The target is a DUF1330 domain-containing protein from Betaproteobacteria: MAAYLVVDTLLDNPERYEQYKLRAKPLVEQYGGEYLARGGNMTLKETDLWTPSRLVLIRFPDAETANRFYDSAEYQEVLQISKKSARRTMIVLEGL

The starting binder is an antibody Fv: VH: QVQLQQSGPRLVRPSQTLSLTCAISGDSVSSSAYLWSWIRQSPSRGLEWLGRTFIQFGVYNDYAVSVKSRITVNPDTSRNQFTLQLNSVTPEDTALYYCARQNILIPGGIFDYWGQGTLVTVSS VL: QSALTQPASVSGSPGQSITISCTGTSSFNIGDNPVTWYQQHPDKAPKVLLYYYDKRPSGVSSRFSGSKSGNTASLTISGLQAEDQADYHCSSLDDSDDVVFGGGTKLTVL

The predicted pose of the binder on its target:
Amino acid sequence: MAAYLVVDTLLDNPERYEQYKLRAKPLVEQYGGEYLARGGNMTLKETDLWTPSRLVLIRFPDAETANRFYDSAEYQEVLQISKKSARRTMIVLEGL
Amino acid sequence: QVQLQQSGPRLVRPSQTLSLTCAISGDSVSSSAYLWSWIRQSPSRGLEWLGRTFIQFGVYNDYAVSVKSRITVNPDTSRNQFTLQLNSVTPEDTALYYCARQNILIPGGIFDYWGQGTLVTVSS
Amino acid sequence: QSALTQPASVSGSPGQSITISCTGTSSFNIGDNPVTWYQQHPDKAPKVLLYYYDKRPSGVSSRFSGSKSGNTASLTISGLQAEDQADYHCSSLDDSDDVVFGGGTKLTVL
Repeated sequence: MAAYLVVDTLLDNPERYEQYKLRAKPLVEQYGGEYLARGGNMTLKETDLWTPSRLVLIRFPDAETANRFYDSAEYQEVLQISKKSARRTMIVLEGL
Repeated sequence: QVQLQQSGPRLVRPSQTLSLTCAISGDSVSSSAYLWSWIRQSPSRGLEWLGRTFIQFGVYNDYAVSVKSRITVNPDTSRNQFTLQLNSVTPEDTALYYCARQNILIPGGIFDYWGQGTLVTVSS
Repeated sequence: QSALTQPASVSGSPGQSITISCTGTSSFNIGDNPVTWYQQHPDKAPKVLLYYYDKRPSGVSSRFSGSKSGNTASLTISGLQAEDQADYHCSSLDDSDDVVFGGGTKLTVL
């Protein structure tokens, strides 16, 4: 079943994070990922556990594929740009 | 110094394919720092980004939604160039066409080098 | 419909300051997306003036400045000079990192 990469990002350096965004998108798509939301407007209802900053939602064909994307050498190289420019929570969430 | 030199026909008939080439000197089409774009300009629509190609662990392309069904952009590493093919053209595709380098080392991914422009007329 | 709205034309006299706006539309909110400004003289390709709202590349006069407030980015040209007469374009990236341009603004120096 489909799986979802859910990412909340606090941008420390938005300028540098743009480089990550441009390089990451083709890798996501190469693994069959589809962006469903990418930093869209949020209407916050309840935030007792945390307050999200910038949410990204990516659908993958399955969790195994999402994990292979994340663990790939190509993505790990691109990920270093994110680590220099933002703080993130990133999870693979299995769908129904 | 980096230069982008365009070539290709300036008159194309409706329903045919518009083909342009952008030759790169002073840089490499395979550089991971750059995306290689085609942009057109017309009085009615202004500047319009059409699409790009780049090489990062393979060849990747992004195309504007408005032309996505008709456009192909290909790099050619052996000749250090990239091409535009736009199928099924109509007079609405008449425009001044530019190739441009998008520099992603600069925040926002700016277009820092442009070709000289090619005015393409689509007409019977 | 452009994703970004610019005034079609603005004018000013030498020595004055003018401001050109670039506003997101109902189909595109600037948000945290970058805005880049280009200057284009007749028969020339566009040239970068400002990137990421207000940053100037080397070689661009400090007379050019930028700002962003809400869904509007602004380019200000102070000490207007005859050579500033040109077309000015804003651009941004949408959620897919596709490039979007404003409709362009023709600046006339009177």

The site is mainly helical. Target Leu22, Pro26 and Leu27 offer nonpolar surface among charged and polar residues, including Glu15, Glu18, Arg23, Lys25 and Gln30, while a strand contributes Arg38. Binder residues are marked heavy or light and numbered sequentially along each chain.

Every structure and binding outcome here comes from computation, with nothing measured. Each round mutates the reference, meaning the best design so far.

Round 1. True or false: would light Asp95Gln cost the binder some binding?

Result: False; predicted binding improves, and the mutation is kept. Either residue at this CDR-L3 position makes a backbone hydrogen bond with target Arg38. Light Asn29 gains a hydrogen bond to target Asn41, so the benefit may be indirect.

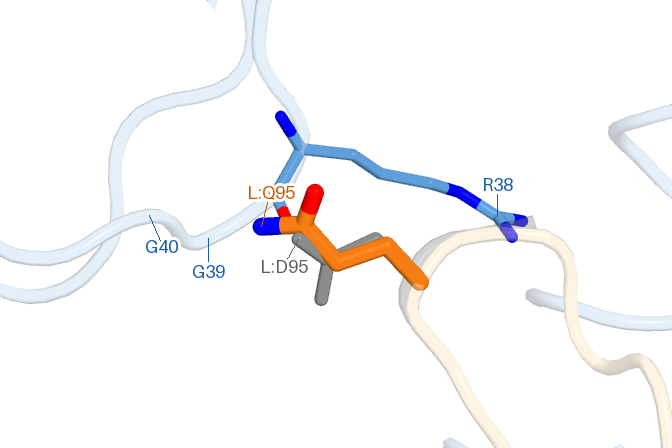
Light Asp95Gln, with the old side chain gray, the new one orange, and target Arg38, Gly39 and Gly40 blue. The close-ups each come from a single predicted structure, whose polar contacts are dashed; only those that persist from model to model count as bonds in the text.

Round 2. Does light Tyr52Lys/Gln95Val bind better or worse than the reference?

Result: Far worse, by prediction, so the reference stands. Light Tyr52 in CDR-L2 rests against target Pro14 and Glu15, and lysine may be a poor substitute for its broad ring. The variant cannot be placed reliably, however, and either mutation could be responsible.

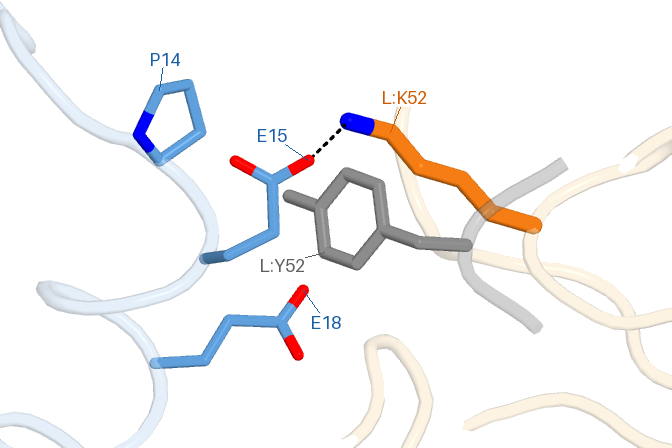
Light Tyr52Lys beside target Pro14, Glu15 and Glu18.

Round 3. Does heavy Gln56Asn/Phe57Asn with light Ser96Tyr affect binding?

Result: It seems to: modelled binding weakens sharply, and no dependable complex emerges. In the reference, heavy Gln56 hydrogen-bonds to target Arg23, heavy Phe57 covers target Leu27, Glu74 and Glu77, and light Ser96 grazes target Lys25 and Arg38. Lost packing or added bulk could each hurt.

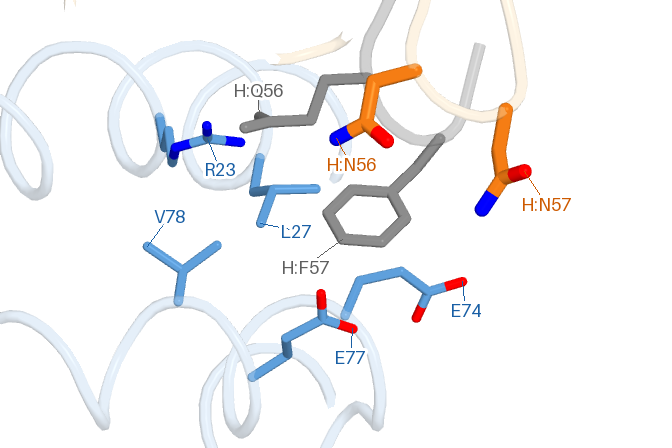
Heavy Gln56Asn/Phe57Asn laid onto the reference pose, with target Arg23, Leu27, Glu74, Glu77 and Val78.

Round 4. What would you anticipate from light Tyr52Glu?

Result: A steep predicted decline, with the binder's placement uncertain. This single mutation removes the ring from target Pro14 and Glu15 and would put a negative charge near Glu15 and Glu18. Repulsion may therefore compound the lost packing.

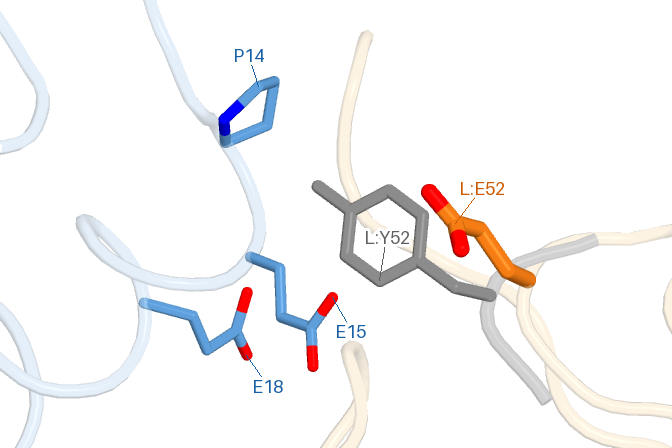
Light Tyr52Glu near target Pro14, Glu15 and Glu18.

Round 5. How would you summarise the effect of heavy Ser32Phe with light Tyr52Gly/Gln95Val?

Result: Greatly reduced binding is predicted, without a trustworthy structure. The reference has backbone hydrogen bonds from heavy Ser32 to target Arg23 and from light Gln95 to target Arg38. Removing the light Tyr52 ring again is a plausible cause, though it is not isolated here.

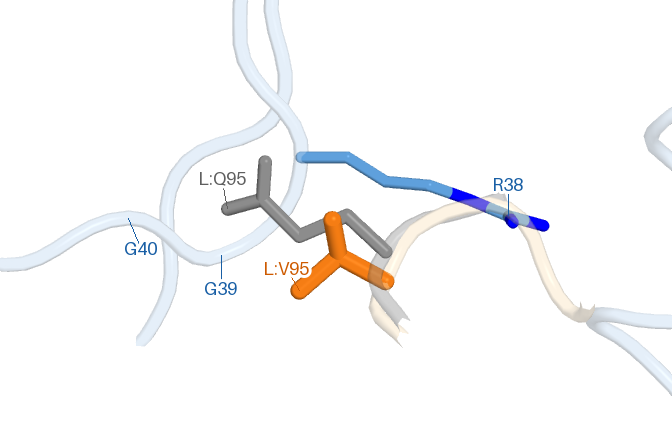
Light Gln95Val with target Arg38, Gly39 and Gly40.

Round 6. How would binding shift with heavy Tyr60Leu and light Lys55Tyr/Asp97Phe?

Result: It is expected to weaken greatly, and the new contacts cannot be assigned. Heavy Tyr60 hydrogen-bonds to target Gln30, light Lys55 forms a salt bridge with target Glu15, and light Asp97 pairs with target Lys21 and Arg38. The mutations remove the hydroxyl and both charges, any of which may matter.

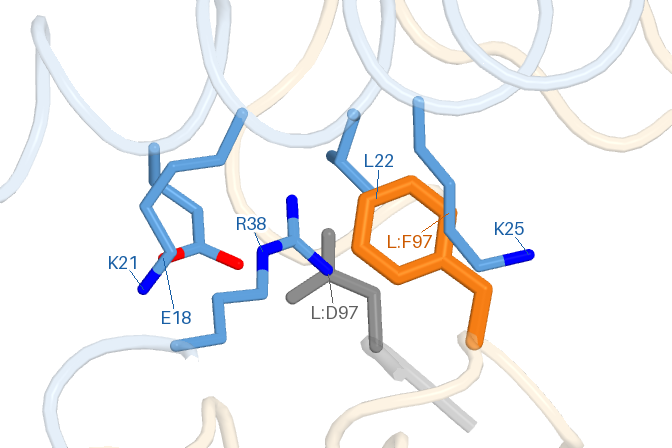
Light Asp97Phe among target Glu18, Lys21, Leu22, Lys25 and Arg38.

Round 7. True or false: would heavy Phe57Val with light Leu93Ile cost some binding?

Result: True; predicted binding falls, and both are dropped. Heavy Val57 meets target Gln30 and Glu74 but loses phenylalanine's contacts with Leu27 and Glu77. Light Ile93 gives up a faint contact with target Glu18. Hydrogen bonds from heavy Gln56 to target Arg23 and heavy Tyr60 to target Gln30 also go, and gains elsewhere apparently fail to compensate.

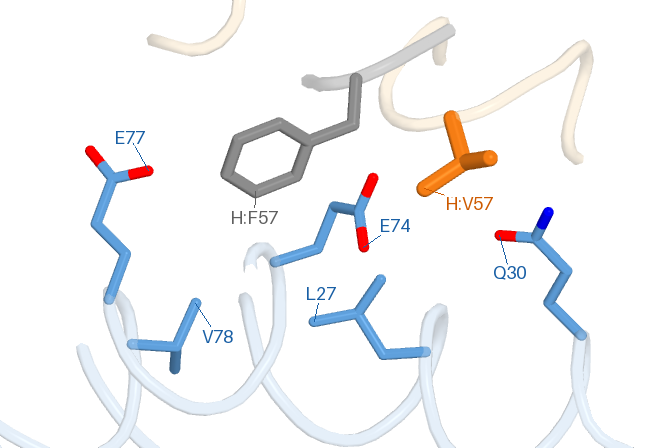
Heavy Phe57Val with target Leu27, Gln30, Glu74, Glu77 and Val78.

Round 8. Does heavy Arg52Asn bind better or worse than the reference?

Result: Better, as modelled, and it becomes the reference. The arginine only brushes target Leu22, and asparagine makes no lasting contact. Removing a long, charged side chain may let CDR-H2 settle differently: heavy Phe57 gains target Gln30 and Tyr31, and the heavy Gly58 backbone bonds to target Gln30. Heavy Ser32 and Gln56 lose their hydrogen bonds to target Arg23.

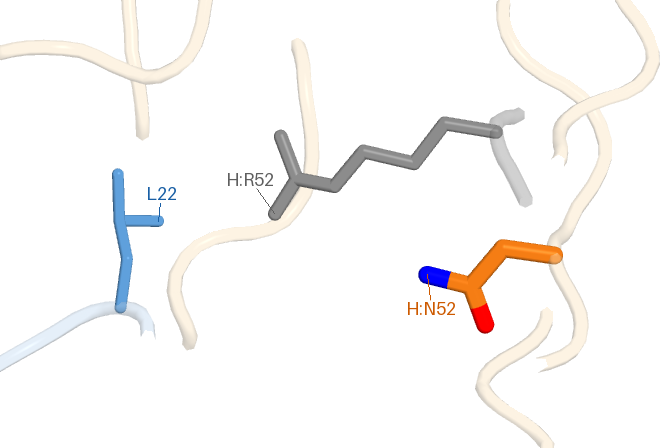
Heavy Arg52Asn near target Leu22.

Round 9. Does heavy Pro107Lys affect binding?

Result: It seems to: computed binding drops severely, leaving no credible pose. This CDR-H3 proline lies against target Glu15. Lysine offers a complementary charge, but its length may not fit here.

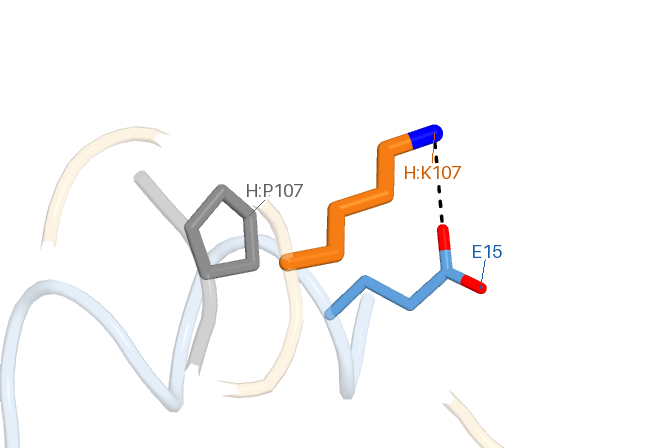
Heavy Pro107Lys beside target Glu15.

Round 10. What would you anticipate from heavy Gln56His?

Result: Essentially no predicted change, so glutamine stays. Contact with target Leu27 gives way to a backbone hydrogen bond with target Gln30. Heavy Phe57 loses packing, while heavy Leu105 reaches target Arg23 and light Asp97 pairs with target Lys21, so the changes may cancel.

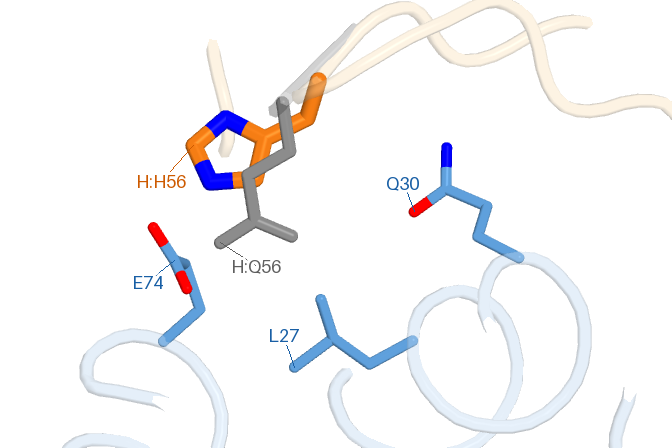
Heavy Gln56His with target Leu27, Gln30 and Glu74.

Round 11. How would you summarise the effect of heavy Leu35Tyr/Pro107Ala?

Result: Enhanced binding is predicted, and both are carried forward. Heavy Leu35 in CDR-H1 has no stable target contact, whereas tyrosine reaches target Pro26 and hydrogen-bonds to the backbone of target Leu22. Heavy Ala107, compact like proline, still touches target Glu15. The new contacts may help, but neither mutation is tested alone.

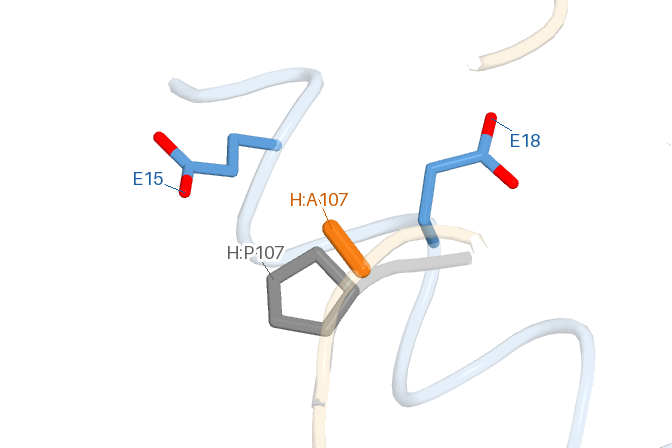
Heavy Pro107Ala near target Glu15 and Glu18.

Round 12. How would binding shift with heavy Phe54Leu?

Result: It is predicted to hold about steady, and the reference is unchanged. Both side chains sit against target Pro26, suggesting that this nonpolar contact does not require an aromatic ring.

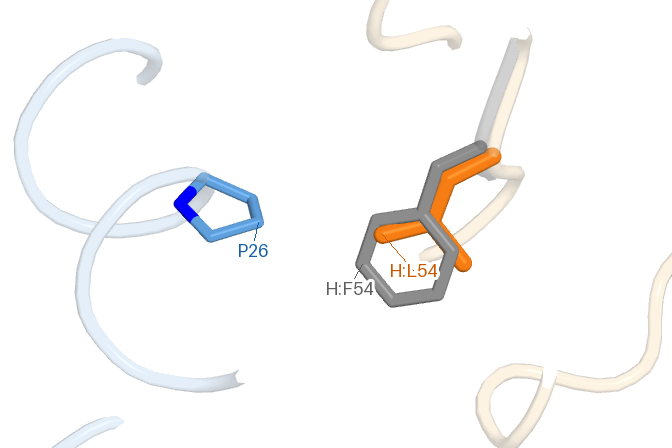
Heavy Phe54Leu beside target Pro26.

Round 13. True or false: would heavy Gln56Lys with light Asn33Glu cost some binding?

Result: True; the predicted loss is large, and neither is kept. Heavy Lys56 abandons glutamine's packing against target Leu27 and its hydrogen bond to target Gln30. Light Asn33 skims target Lys21; glutamate forms a salt bridge there but also approaches target Glu18. Lost contacts, repulsion or both may outweigh that bridge.

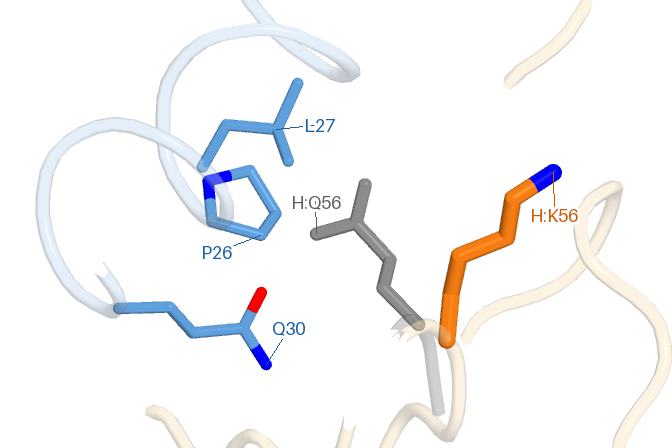
Heavy Gln56Lys with target Pro26, Leu27 and Gln30.

Round 14. Does heavy Phe54Leu/Phe57Ile/Ile104Leu bind better or worse than the reference?

Result: Better, by prediction, and all three are kept. Heavy Leu54 stays on target Pro26. Heavy Ile57 retains target Tyr31 and Glu74 but releases Leu27 and Gln30, and heavy Leu104 switches from target Leu22 to Arg23. Heavy Gln56 gains packing against target Gln30, while heavy Tyr35 loses its contacts. These exchanges do not clearly explain the gain, and heavy Phe54Leu alone is about neutral.

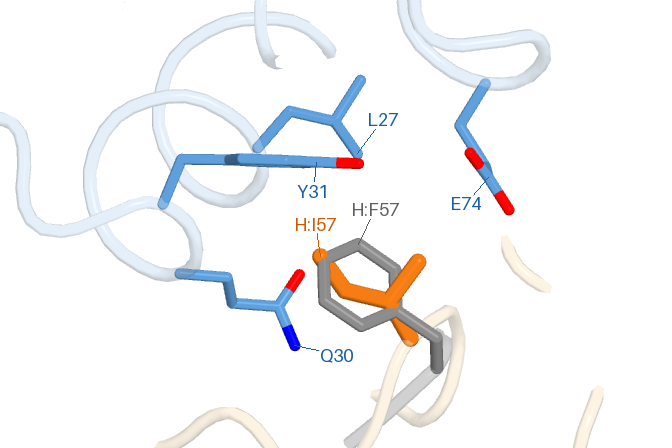
Heavy Phe57Ile among target Leu27, Gln30, Tyr31 and Glu74.

Round 15. Does heavy Ile106Thr affect binding?

Result: It doesn't appear to in the prediction, so isoleucine stays. Both residues only graze target Gln19 and Leu22, which may explain the tolerance.

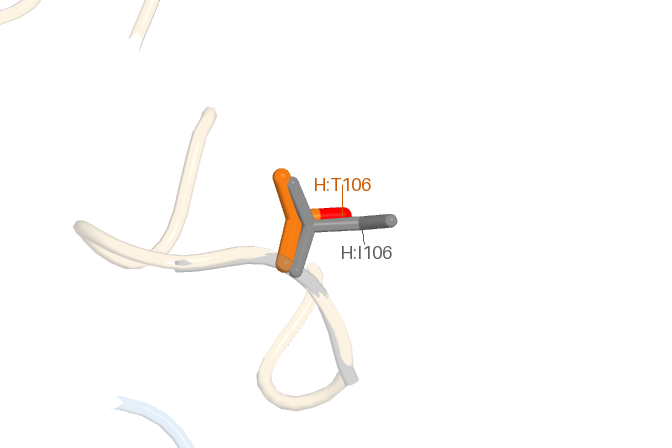
Heavy Ile106Thr, with no target residue close enough to draw.

The best design comes from round 14 and is predicted to bind far better than the start. It carries heavy Leu35Tyr/Arg52Asn/Phe54Leu/Phe57Ile/Ile104Leu/Pro107Ala and light Asp95Gln.

Its sequence is: VH: QVQLQQSGPRLVRPSQTLSLTCAISGDSVSSSAYYWSWIRQSPSRGLEWLGNTLIQIGVYNDYAVSVKSRITVNPDTSRNQFTLQLNSVTPEDTALYYCARQNLLIAGGIFDYWGQGTLVTVSS VL: QSALTQPASVSGSPGQSITISCTGTSSFNIGDNPVTWYQQHPDKAPKVLLYYYDKRPSGVSSRFSGSKSGNTASLTISGLQAEDQADYHCSSLDQSDDVVFGGGTKLTVL

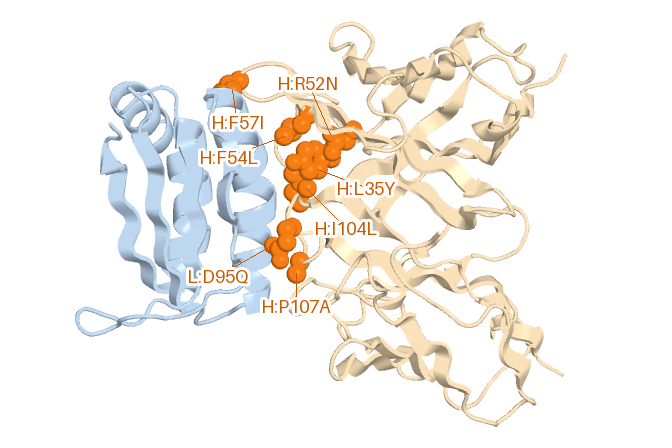
The final complex, with the target pale blue, the binder pale orange and side chains that differ from the start as orange spheres.

The predictions favor a CDR-H2 that combines nonpolar packing with hydrogen bonds. That means leucine or phenylalanine at heavy 54 against target Pro26, a sizeable hydrophobic residue at heavy 57 against target Tyr31 and Glu74, and heavy Gln56, Gly58 and Tyr60 around target Gln30. Asparagine is preferred to arginine at heavy 52, and glutamine to aspartate at light 95.

Near target Glu15, they favor the light Tyr52 ring and a compact residue at heavy 107. The best model also sets heavy Leu104 and Leu105 against target Arg23, and pairs heavy Asp62 with target Lys25, light Lys55 with target Glu15, and light Asp97 with target Arg38.

The clearest things to avoid are glutamate at light 52 and lysine at heavy 107. Lysine at heavy 56, valine or asparagine at heavy 57, and removal of the light-chain salt bridges also look unfavorable, though each is seen only alongside other mutations.